The target, a DUF3224 domain-containing protein from Cellvibrio: MRNRIVKWISGILLASCGSVVAAEALPKTGTINLQAINKGTSSTKYNDEYTHGTITGVTFNEQQKGLMHMGKSACSFSVFTHEKVNKSVGFCSYEDKEGDKIFIQYEGTSAAEGEWSGVDEIIGGTGKFKNIRGDGAYSCAGTDKEGEFPCTVKLAYQLP

The starting design, a 71-residue minibinder: MEEIRRKLELVVHDDPEAKALGGWVVEFAEESTDEQLVKDVLISFFRRLRKKYRKNPVKVRILDELIKMIQ

Predicted structure:
Amino acid sequence: MRNRIVKWISGILLASCGSVVAAEALPKTGTINLQAINKGTSSTKYNDEYTHGTITGVTFNEQQKGLMHMGKSACSFSVFTHEKVNKSVGFCSYEDKEGDKIFIQYEGTSAAEGEWSGVDEIIGGTGKFKNIRGDGAYSCAGTDKEGEFPCTVKLAYQLP
Amino acid sequence: MEEIRRKLELVVHDDPEAKALGGWVVEFAEESTDEQLVKDVLISFFRRLRKKYRKNPVKVRILDELIKMIQ
Repeated sequence: MRNRIVKWISGILLASCGSVVAAEALPKTGTINLQAINKGTSSTKYNDEYTHGTITGVTFNEQQKGLMHMGKSACSFSVFTHEKVNKSVGFCSYEDKEGDKIFIQYEGTSAAEGEWSGVDEIIGGTGKFKNIRGDGAYSCAGTDKEGEFPCTVKLAYQLP
Repeated sequence: MEEIRRKLELVVHDDPEAKALGGWVVEFAEESTDEQLVKDVLISFFRRLRKKYRKNPVKVRILDELIKMIQ
């Protein structure tokens, strides 16, 4: 009869449960789906076709409350539009609450007035995003006020 | 922020996506120390909703009140 072995094992299991650490590293692959609430902060209209400017805003993550949820965005844009030709290009920096950044290069076009969409390339990051890579898409439509750019952003990322 | 939260609920209660985003926007506004950014984000969000609900005069009226409260 080996009744003493069962009592010893039960005592060990209880001691182990109290030491679980909740720290979790980022997955090596994943998605970041953002709603961005943006506002233009400067704008230079060179002529009727060509504008350059800057945007700041806040991002909210739709899937995971942690990655860039309540992040700060800062972007540049250059927009060319004339008749059927249009193009938007620029860069964004997304900064999370810890100060870690993701850097984006984007380009897009407009299919309808006030609506822009295109592709994103993740070109780097800092801190926990060091050496992040990936691609994505964005879609923006203005409000009834000039300079407001609500956007949806979808990123697929890889970490080394 | 309690009054803003109450009025916003009247606008978004029947729109799950807007209700979720509204909760996050209000949470950001309560946590942030950047007063101007908070105002800009709240106003931009309310104007986005105003455009979305432009055919609903009750919601538009509430959103105009919300914008006034922030300005």

The site lay mostly on the target's β-strands. Binder helix 2 covered a hydrophobic patch formed by the target's Val58, Phe60 and Met70, next to a loop carrying His69. Helix 3 ran across target Ile37 toward a more polar region containing Gln35, Lys39, Glu148 and the loop around Thr143 and Lys145. Every structure and binding outcome here was predicted by computation, and none was measured.

The first variant, L37Q, changed a helix 3 leucine that lay against target Val58 and Lys72. The predicted interaction kept about the strength of the starting design, which remained the working design. Glutamine lost Lys72 but still reached Val58, suggesting some tolerance for a polar side chain here.

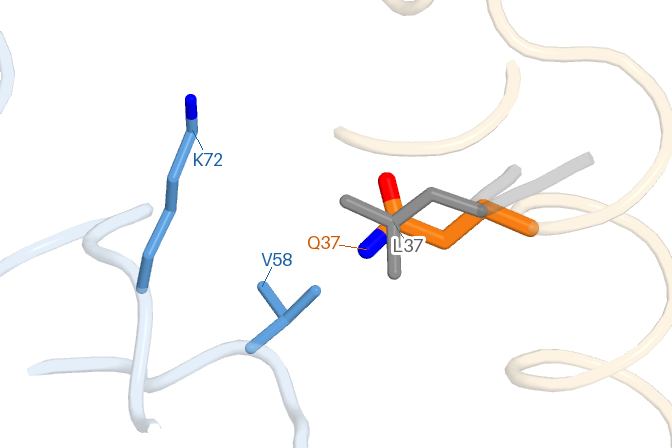
L37Q beside target Val58 and Lys72, with the old side chain gray, the new one orange and target residues blue. In every panel, a dashed line is a polar contact in that particular model; the discussion ignores those that don't recur across predictions.

W24D replaced a helix 2 tryptophan that rested on target Phe60, Glu62 and His69. Bearing this mutation, the binder was predicted to bind far more strongly, and it became the working design. Asp24 still touched Phe60 and His69 and formed a hydrogen bond to target Gln64. The backbone of binder Ala20 also bonded to Gln64, and binder Leu21 reached target Gln35. A short polar side chain probably let the helix settle against the loop in a way the bulky indole had prevented.

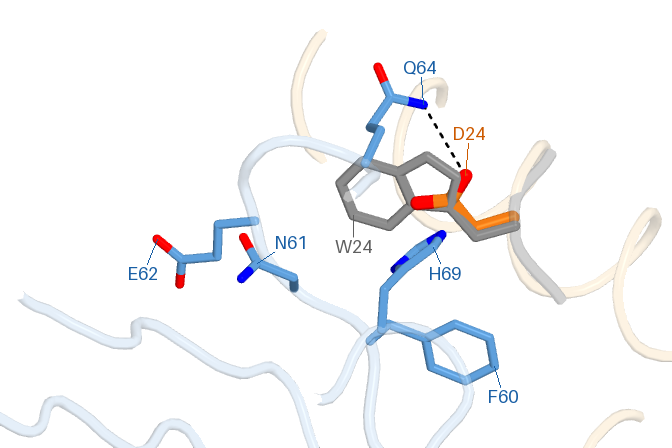
W24D with target Phe60, Glu62, Gln64 and His69.

E27R/R47E reversed two charges. Binder Glu27 touched target Met70, while Arg47, on helix 3, lay along target Thr143 and Lys145 and formed a salt bridge with Glu148. In predicted binding, the pair was a step backward from the working design. Arg27 still touched Met70, but Glu47 lost Glu148. Binder Ser44 gained a hydrogen bond to Glu148, while binder Asp24 and Arg50 lost their bonds to target Gln64 and Asp144, respectively. The broken salt bridges may have mattered, though this variant could not separate the two mutations.

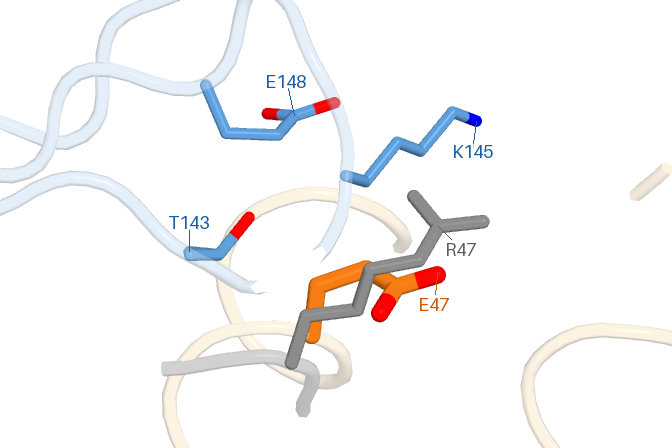
R47E with target Thr143, Lys145 and Glu148.

D24E lengthened the aspartate that touched target Phe60 and His69 and bonded to Gln64. With it, the modelled binder held the target far less firmly. Glu24 bonded to His69 instead, and the backbone bond from binder Ala20 to Gln64 disappeared too. Since the charge was unchanged, the extra methylene probably put the carboxylate out of register.

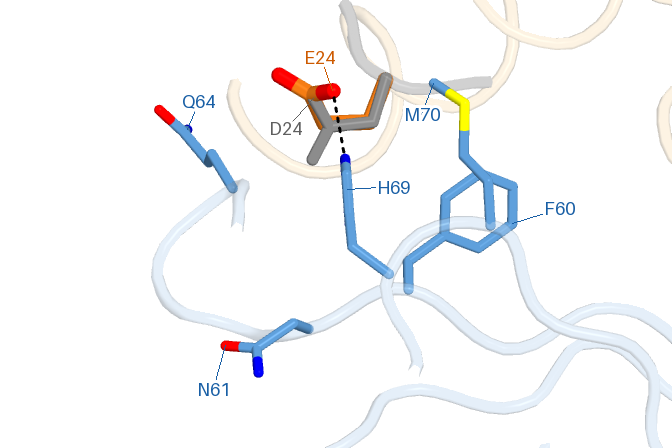
D24E with target Phe60, Gln64 and His69.

R47L removed the arginine that paired with target Glu148 but also sat near the like charge of Lys145. Computed binding deteriorated against the working design. Leucine still touched target Thr143, Lys145 and Glu148, and binder Ser44 traded its packing against Glu148 for a hydrogen bond. Neither apparently made up for the salt bridge.

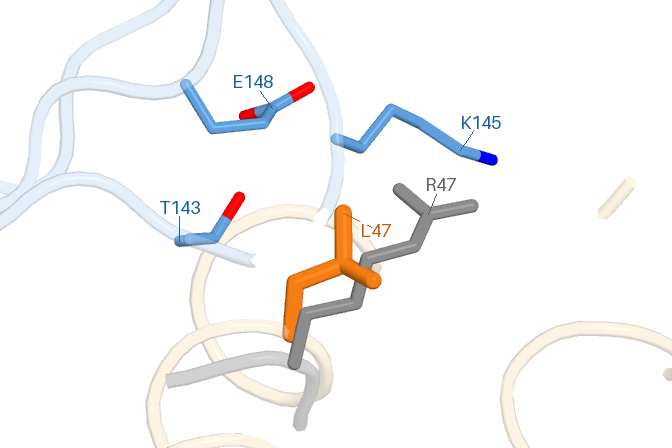
R47L with target Thr143, Lys145 and Glu148.

D40E extended a helix 3 aspartate that formed a salt bridge with target Lys39. The predicted interaction was about as strong as before, and the working design kept Asp40. Glutamate made the same bridge, presumably because the flexible lysine could accommodate either length.

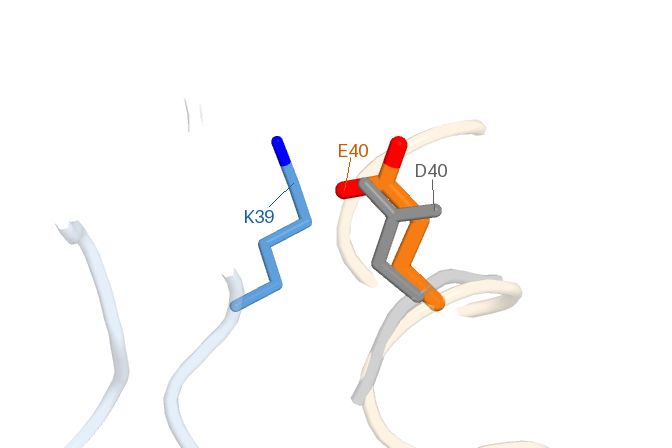
D40E with target Lys39.

D24N/S44R altered both the aspartate bonded to target Gln64 and a helix 3 serine resting on target Glu148. Bearing both mutations, the binder was expected to bind far less strongly. Asn24 kept the aspartate's contacts. Arg44 touched target Ile37, paired with Glu148 and bonded to the Gly147 backbone, but came close to the positive Lys39, and binder Val41 lost its contact with Ile37. Crowding or repulsion at position 44 could have been responsible, as could the missing charge at 24.

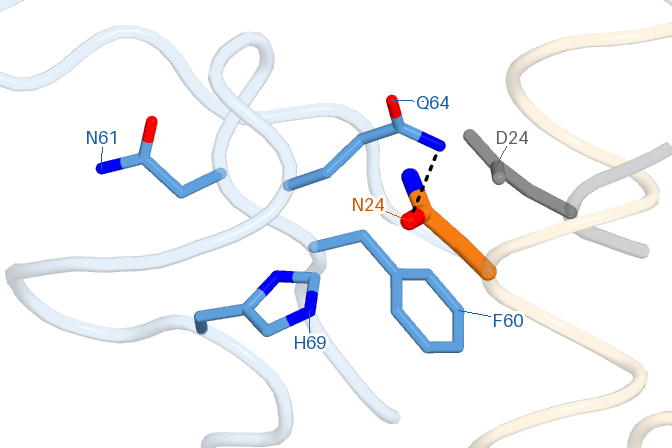
D24N with target Phe60, Gln64 and His69.

A20T enlarged the helix 2 alanine whose backbone bonded to target Gln64. For predicted binding, this was a step down from the working design. Threonine touched Gln64 without that bond, and binder Leu21 lost target Gln35. A β-branched side chain may have held the helix away from the loop.

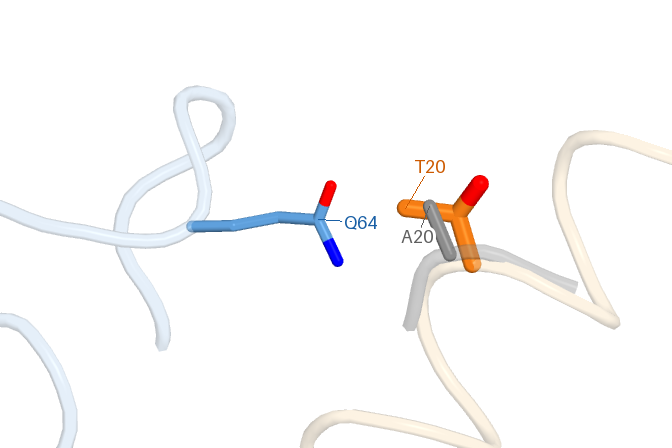
A20T with target Gln64.

I43K/K51H changed two helix 3 residues: Ile43, which only grazed target Glu148, and Lys51, which touched target Thr143 and bonded to the Gly142 backbone. With these, the modelled binder held the target about as firmly, and the working design stayed as it was. Lys43 remained marginal, and His51 merely brushed target Gly142 and Asp144. The contacts of Lys51 therefore seemed dispensable, unless the two mutations offset each other.

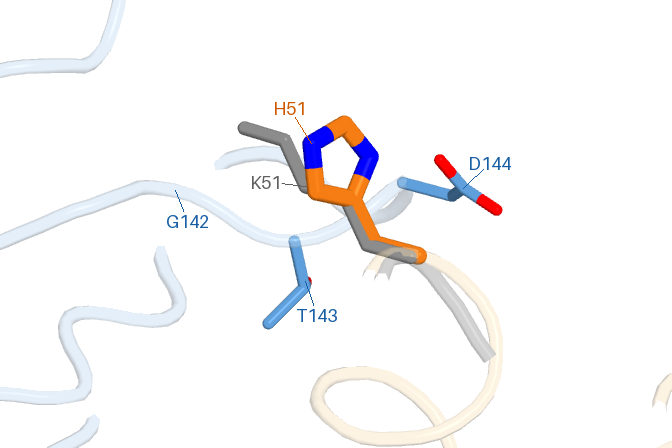
K51H with target Gly142, Thr143 and Asp144.

R47E, now on its own, put an acid in place of the arginine that met target Thr143, Lys145 and Glu148. Predicted binding declined relative to the working design. Glu47 touched only Lys145, and binder Ser44 also lost contact with Glu148. Although the nearby lysine might seem to invite an acid, pairing with Glu148 appeared to matter more.

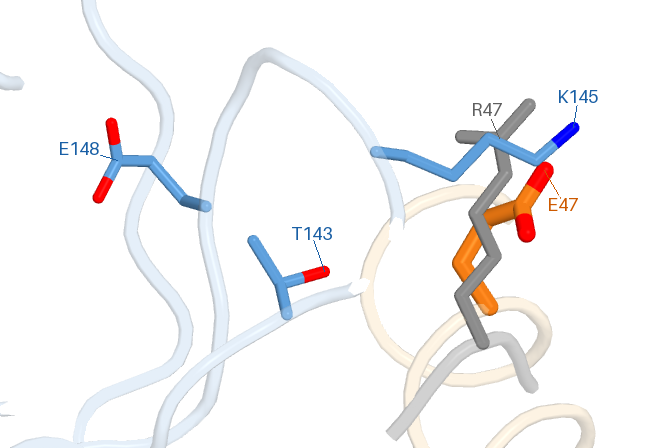
R47E as a single mutation, with target Thr143, Lys145 and Glu148.

L21A/R47Y trimmed a helix 2 leucine lying on target Gln35 and Phe60, and again replaced the arginine paired with target Glu148. The computed interaction lost a great deal of strength. Ala21 had no steady contact, and Tyr47 lay against target Asp144 and Lys145. Binder Ile43 gained target Lys145 and binder Ser44 bonded to Glu148, but binder Val41 lost target Ile37 and binder Arg48 lost its bond to Gln35. Losing hydrophobic cover and a salt bridge together was the likely cause, in unknown proportions.

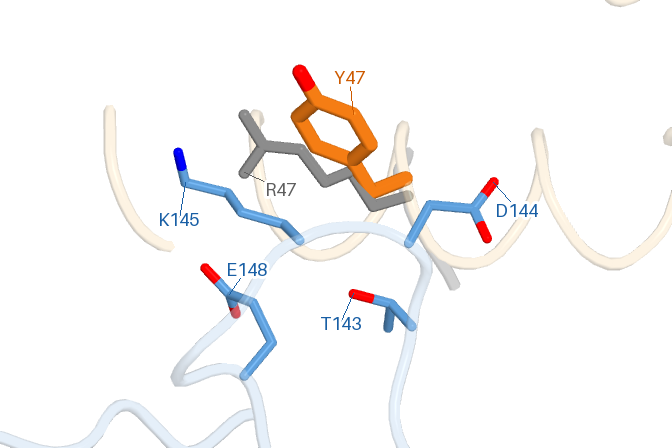
R47Y with target Thr143, Asp144, Lys145 and Glu148.

V25L added a carbon to a helix 2 valine seated on target Phe60. Carrying this mutation, the binder was predicted to bind much more weakly. Leucine still touched Phe60, but the hydrogen bonds from binder Ala20 to target Gln64 and from binder Arg48 to target Gln35 were gone. Changes on both helices suggested that extra bulk in a snug position had shifted the binder.

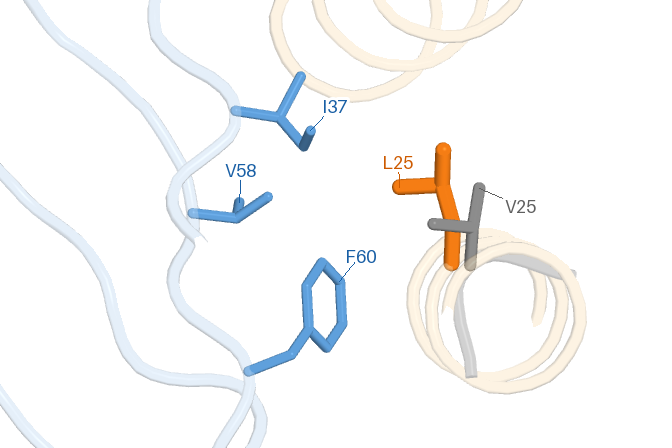
V25L with target Ile37, Val58 and Phe60.

F28T replaced the helix 2 phenylalanine that spanned target Val58, Phe60 and Met70. In terms of predicted binding, it was a large step backward. The binder could no longer be placed reliably on the target, so there were no new contacts to interpret. Threonine was probably too small and polar to cover the patch.

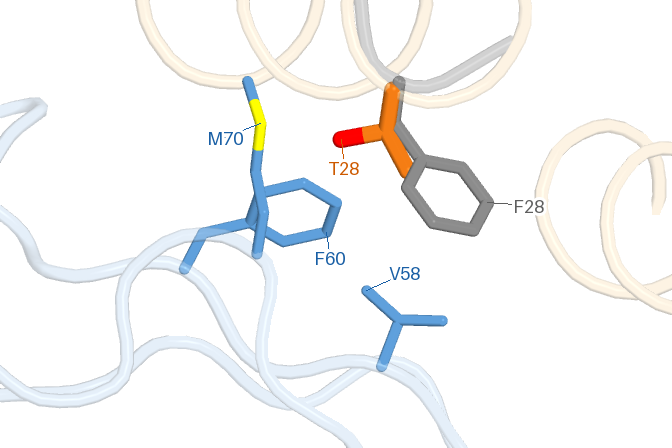
F28T with target Val58, Phe60 and Met70.

L21S/S44Y changed the leucine on target Gln35 and Phe60 together with the serine on target Glu148. With this pair, the modelled binder held on far less firmly. It also sat differently, with Ser21 bonded to target His69 and Tyr44 against target Gln35, Ile37 and Phe60. Either the loss of the leucine or the arrival of a large ring could have upset the original fit.

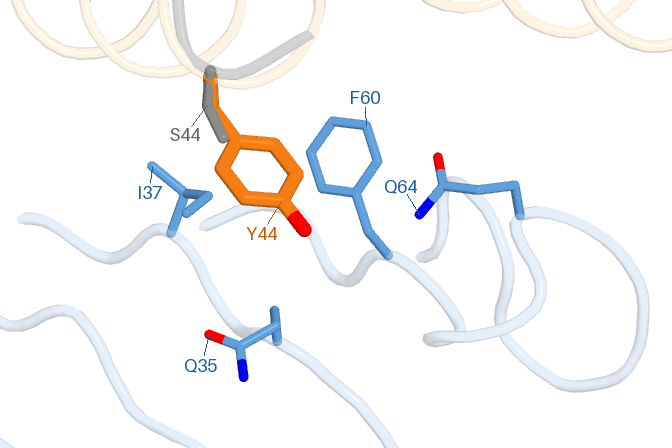
S44Y with target Gln35, Ile37, Phe60 and Gln64, the old binder superposed on the new pose.

A20V returned to the alanine with the backbone bond to target Gln64. Computed binding fell below that of the working design. Like threonine, valine touched Gln64 but lost the bond, which pointed to their shared branched shape more than to polarity.

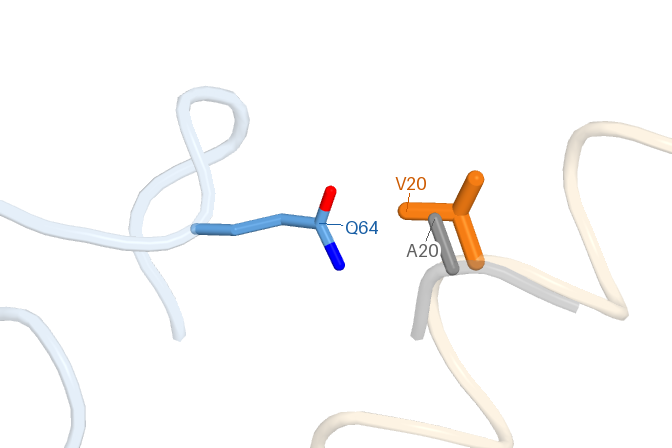
A20V with target Gln64.

D24L put a hydrophobic side chain where aspartate met target Phe60, Gln64 and His69. The predicted interaction was far weaker than the working design's, and no trustworthy arrangement of the complex emerged. Leucine resembles aspartate in shape but lacks its charge and cannot form the side-chain bond to Gln64, which plausibly explained the loss.

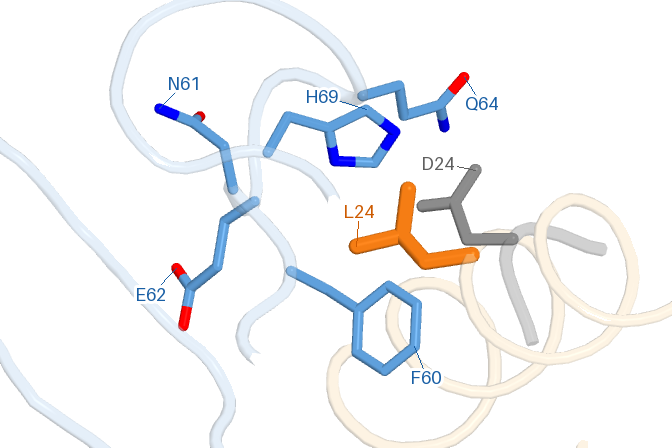
D24L with target Phe60, Glu62, Gln64 and His69.

R48S shortened a helix 3 arginine that bonded to target Gln35 and lay on Pro150. Bearing it, the binder was predicted to bind more strongly, and this became the working design. Serine kept the Pro150 contact and gave up the hydrogen bond, so the contacts did not explain the gain. Avoiding the cost of ordering a long, charged side chain was one possibility.

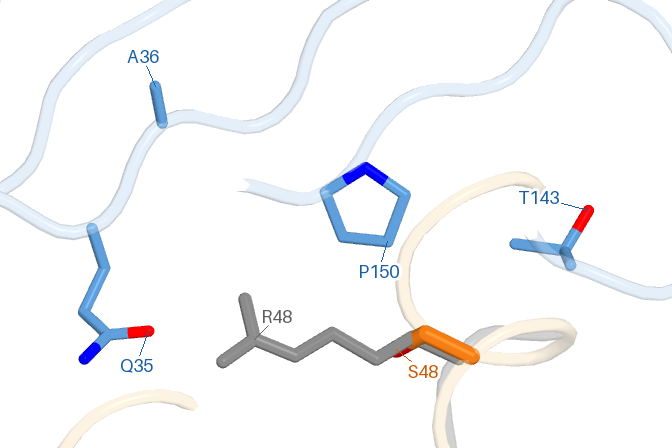
R48S with target Gln35, Thr143 and Pro150.

E17K/S44V changed a helix 2 glutamate with no persistent target contact and the serine resting on target Glu148. In predicted binding, the pair improved on the working design and was carried forward. Lys17 made no steady contact either, whereas Val44 fitted among target Ile37, Glu148 and Pro150. Binder Val41 now reached target Phe60, and binder Lys51 formed a salt bridge with target Glu115. Better hydrophobic packing was a plausible reason, but the charge reversal could also have contributed, and neither mutation was tried alone.

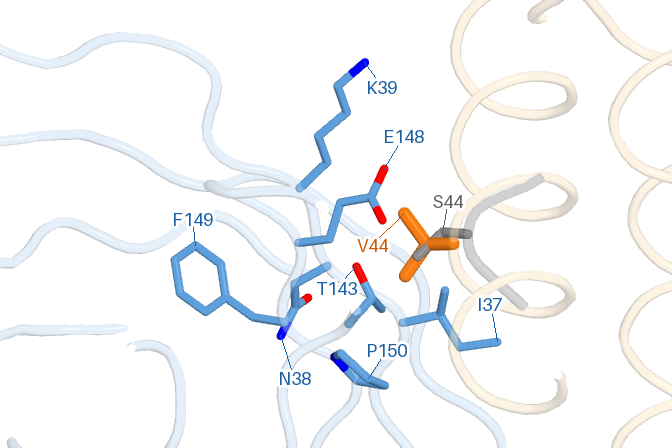
S44V with target Ile37, Lys39, Glu148 and Pro150.

The best design overall carried E17K/W24D/S44V/R48S and was predicted to bind far more strongly than the start, with a confidently modelled interface.

Its sequence: MEEIRRKLELVVHDDPKAKALGGDVVEFAEESTDEQLVKDVLIVFFRSLRKKYRKNPVKVRILDELIKMIQ

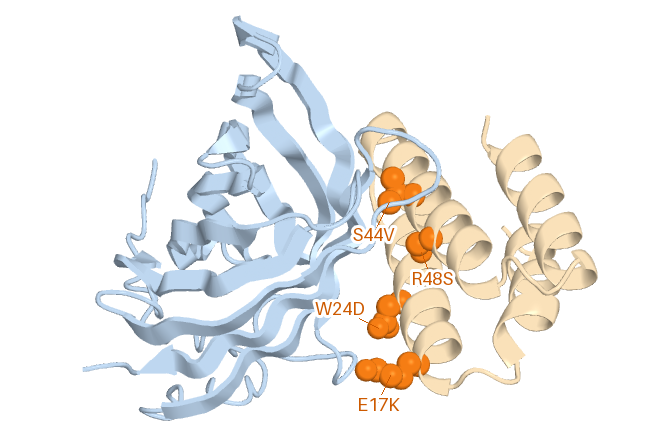
The final complex, with the target pale blue, the binder pale orange and the side chains that differ from the start as orange spheres.

Taken together, the predictions favored a binder that covered the target's Ile37, Val58, Phe60 and Met70 with closely fitted hydrophobic side chains: an aromatic ring at binder position 28 and valine at 25, supported by Leu21, Val41 and Phe45. Beside target Gln64, they favored alanine at binder position 20 and aspartate at 24, where both reach and polarity seemed to count. On helix 3, they preferred Arg47 opposite target Glu148 and serine over arginine at 48. Valine suited position 44, at least in the company of Lys17.

The models tolerated glutamine at binder position 37, either acid at 40 and the paired changes at 43 and 51. They disfavored β-branching at 20, a longer or hydrophobic residue at 24, extra bulk at 25, a small polar residue at 28 and every replacement tried at 47. Shrinking Leu21 or placing a large side chain at 44 also looked best avoided, although that evidence came only from double mutants.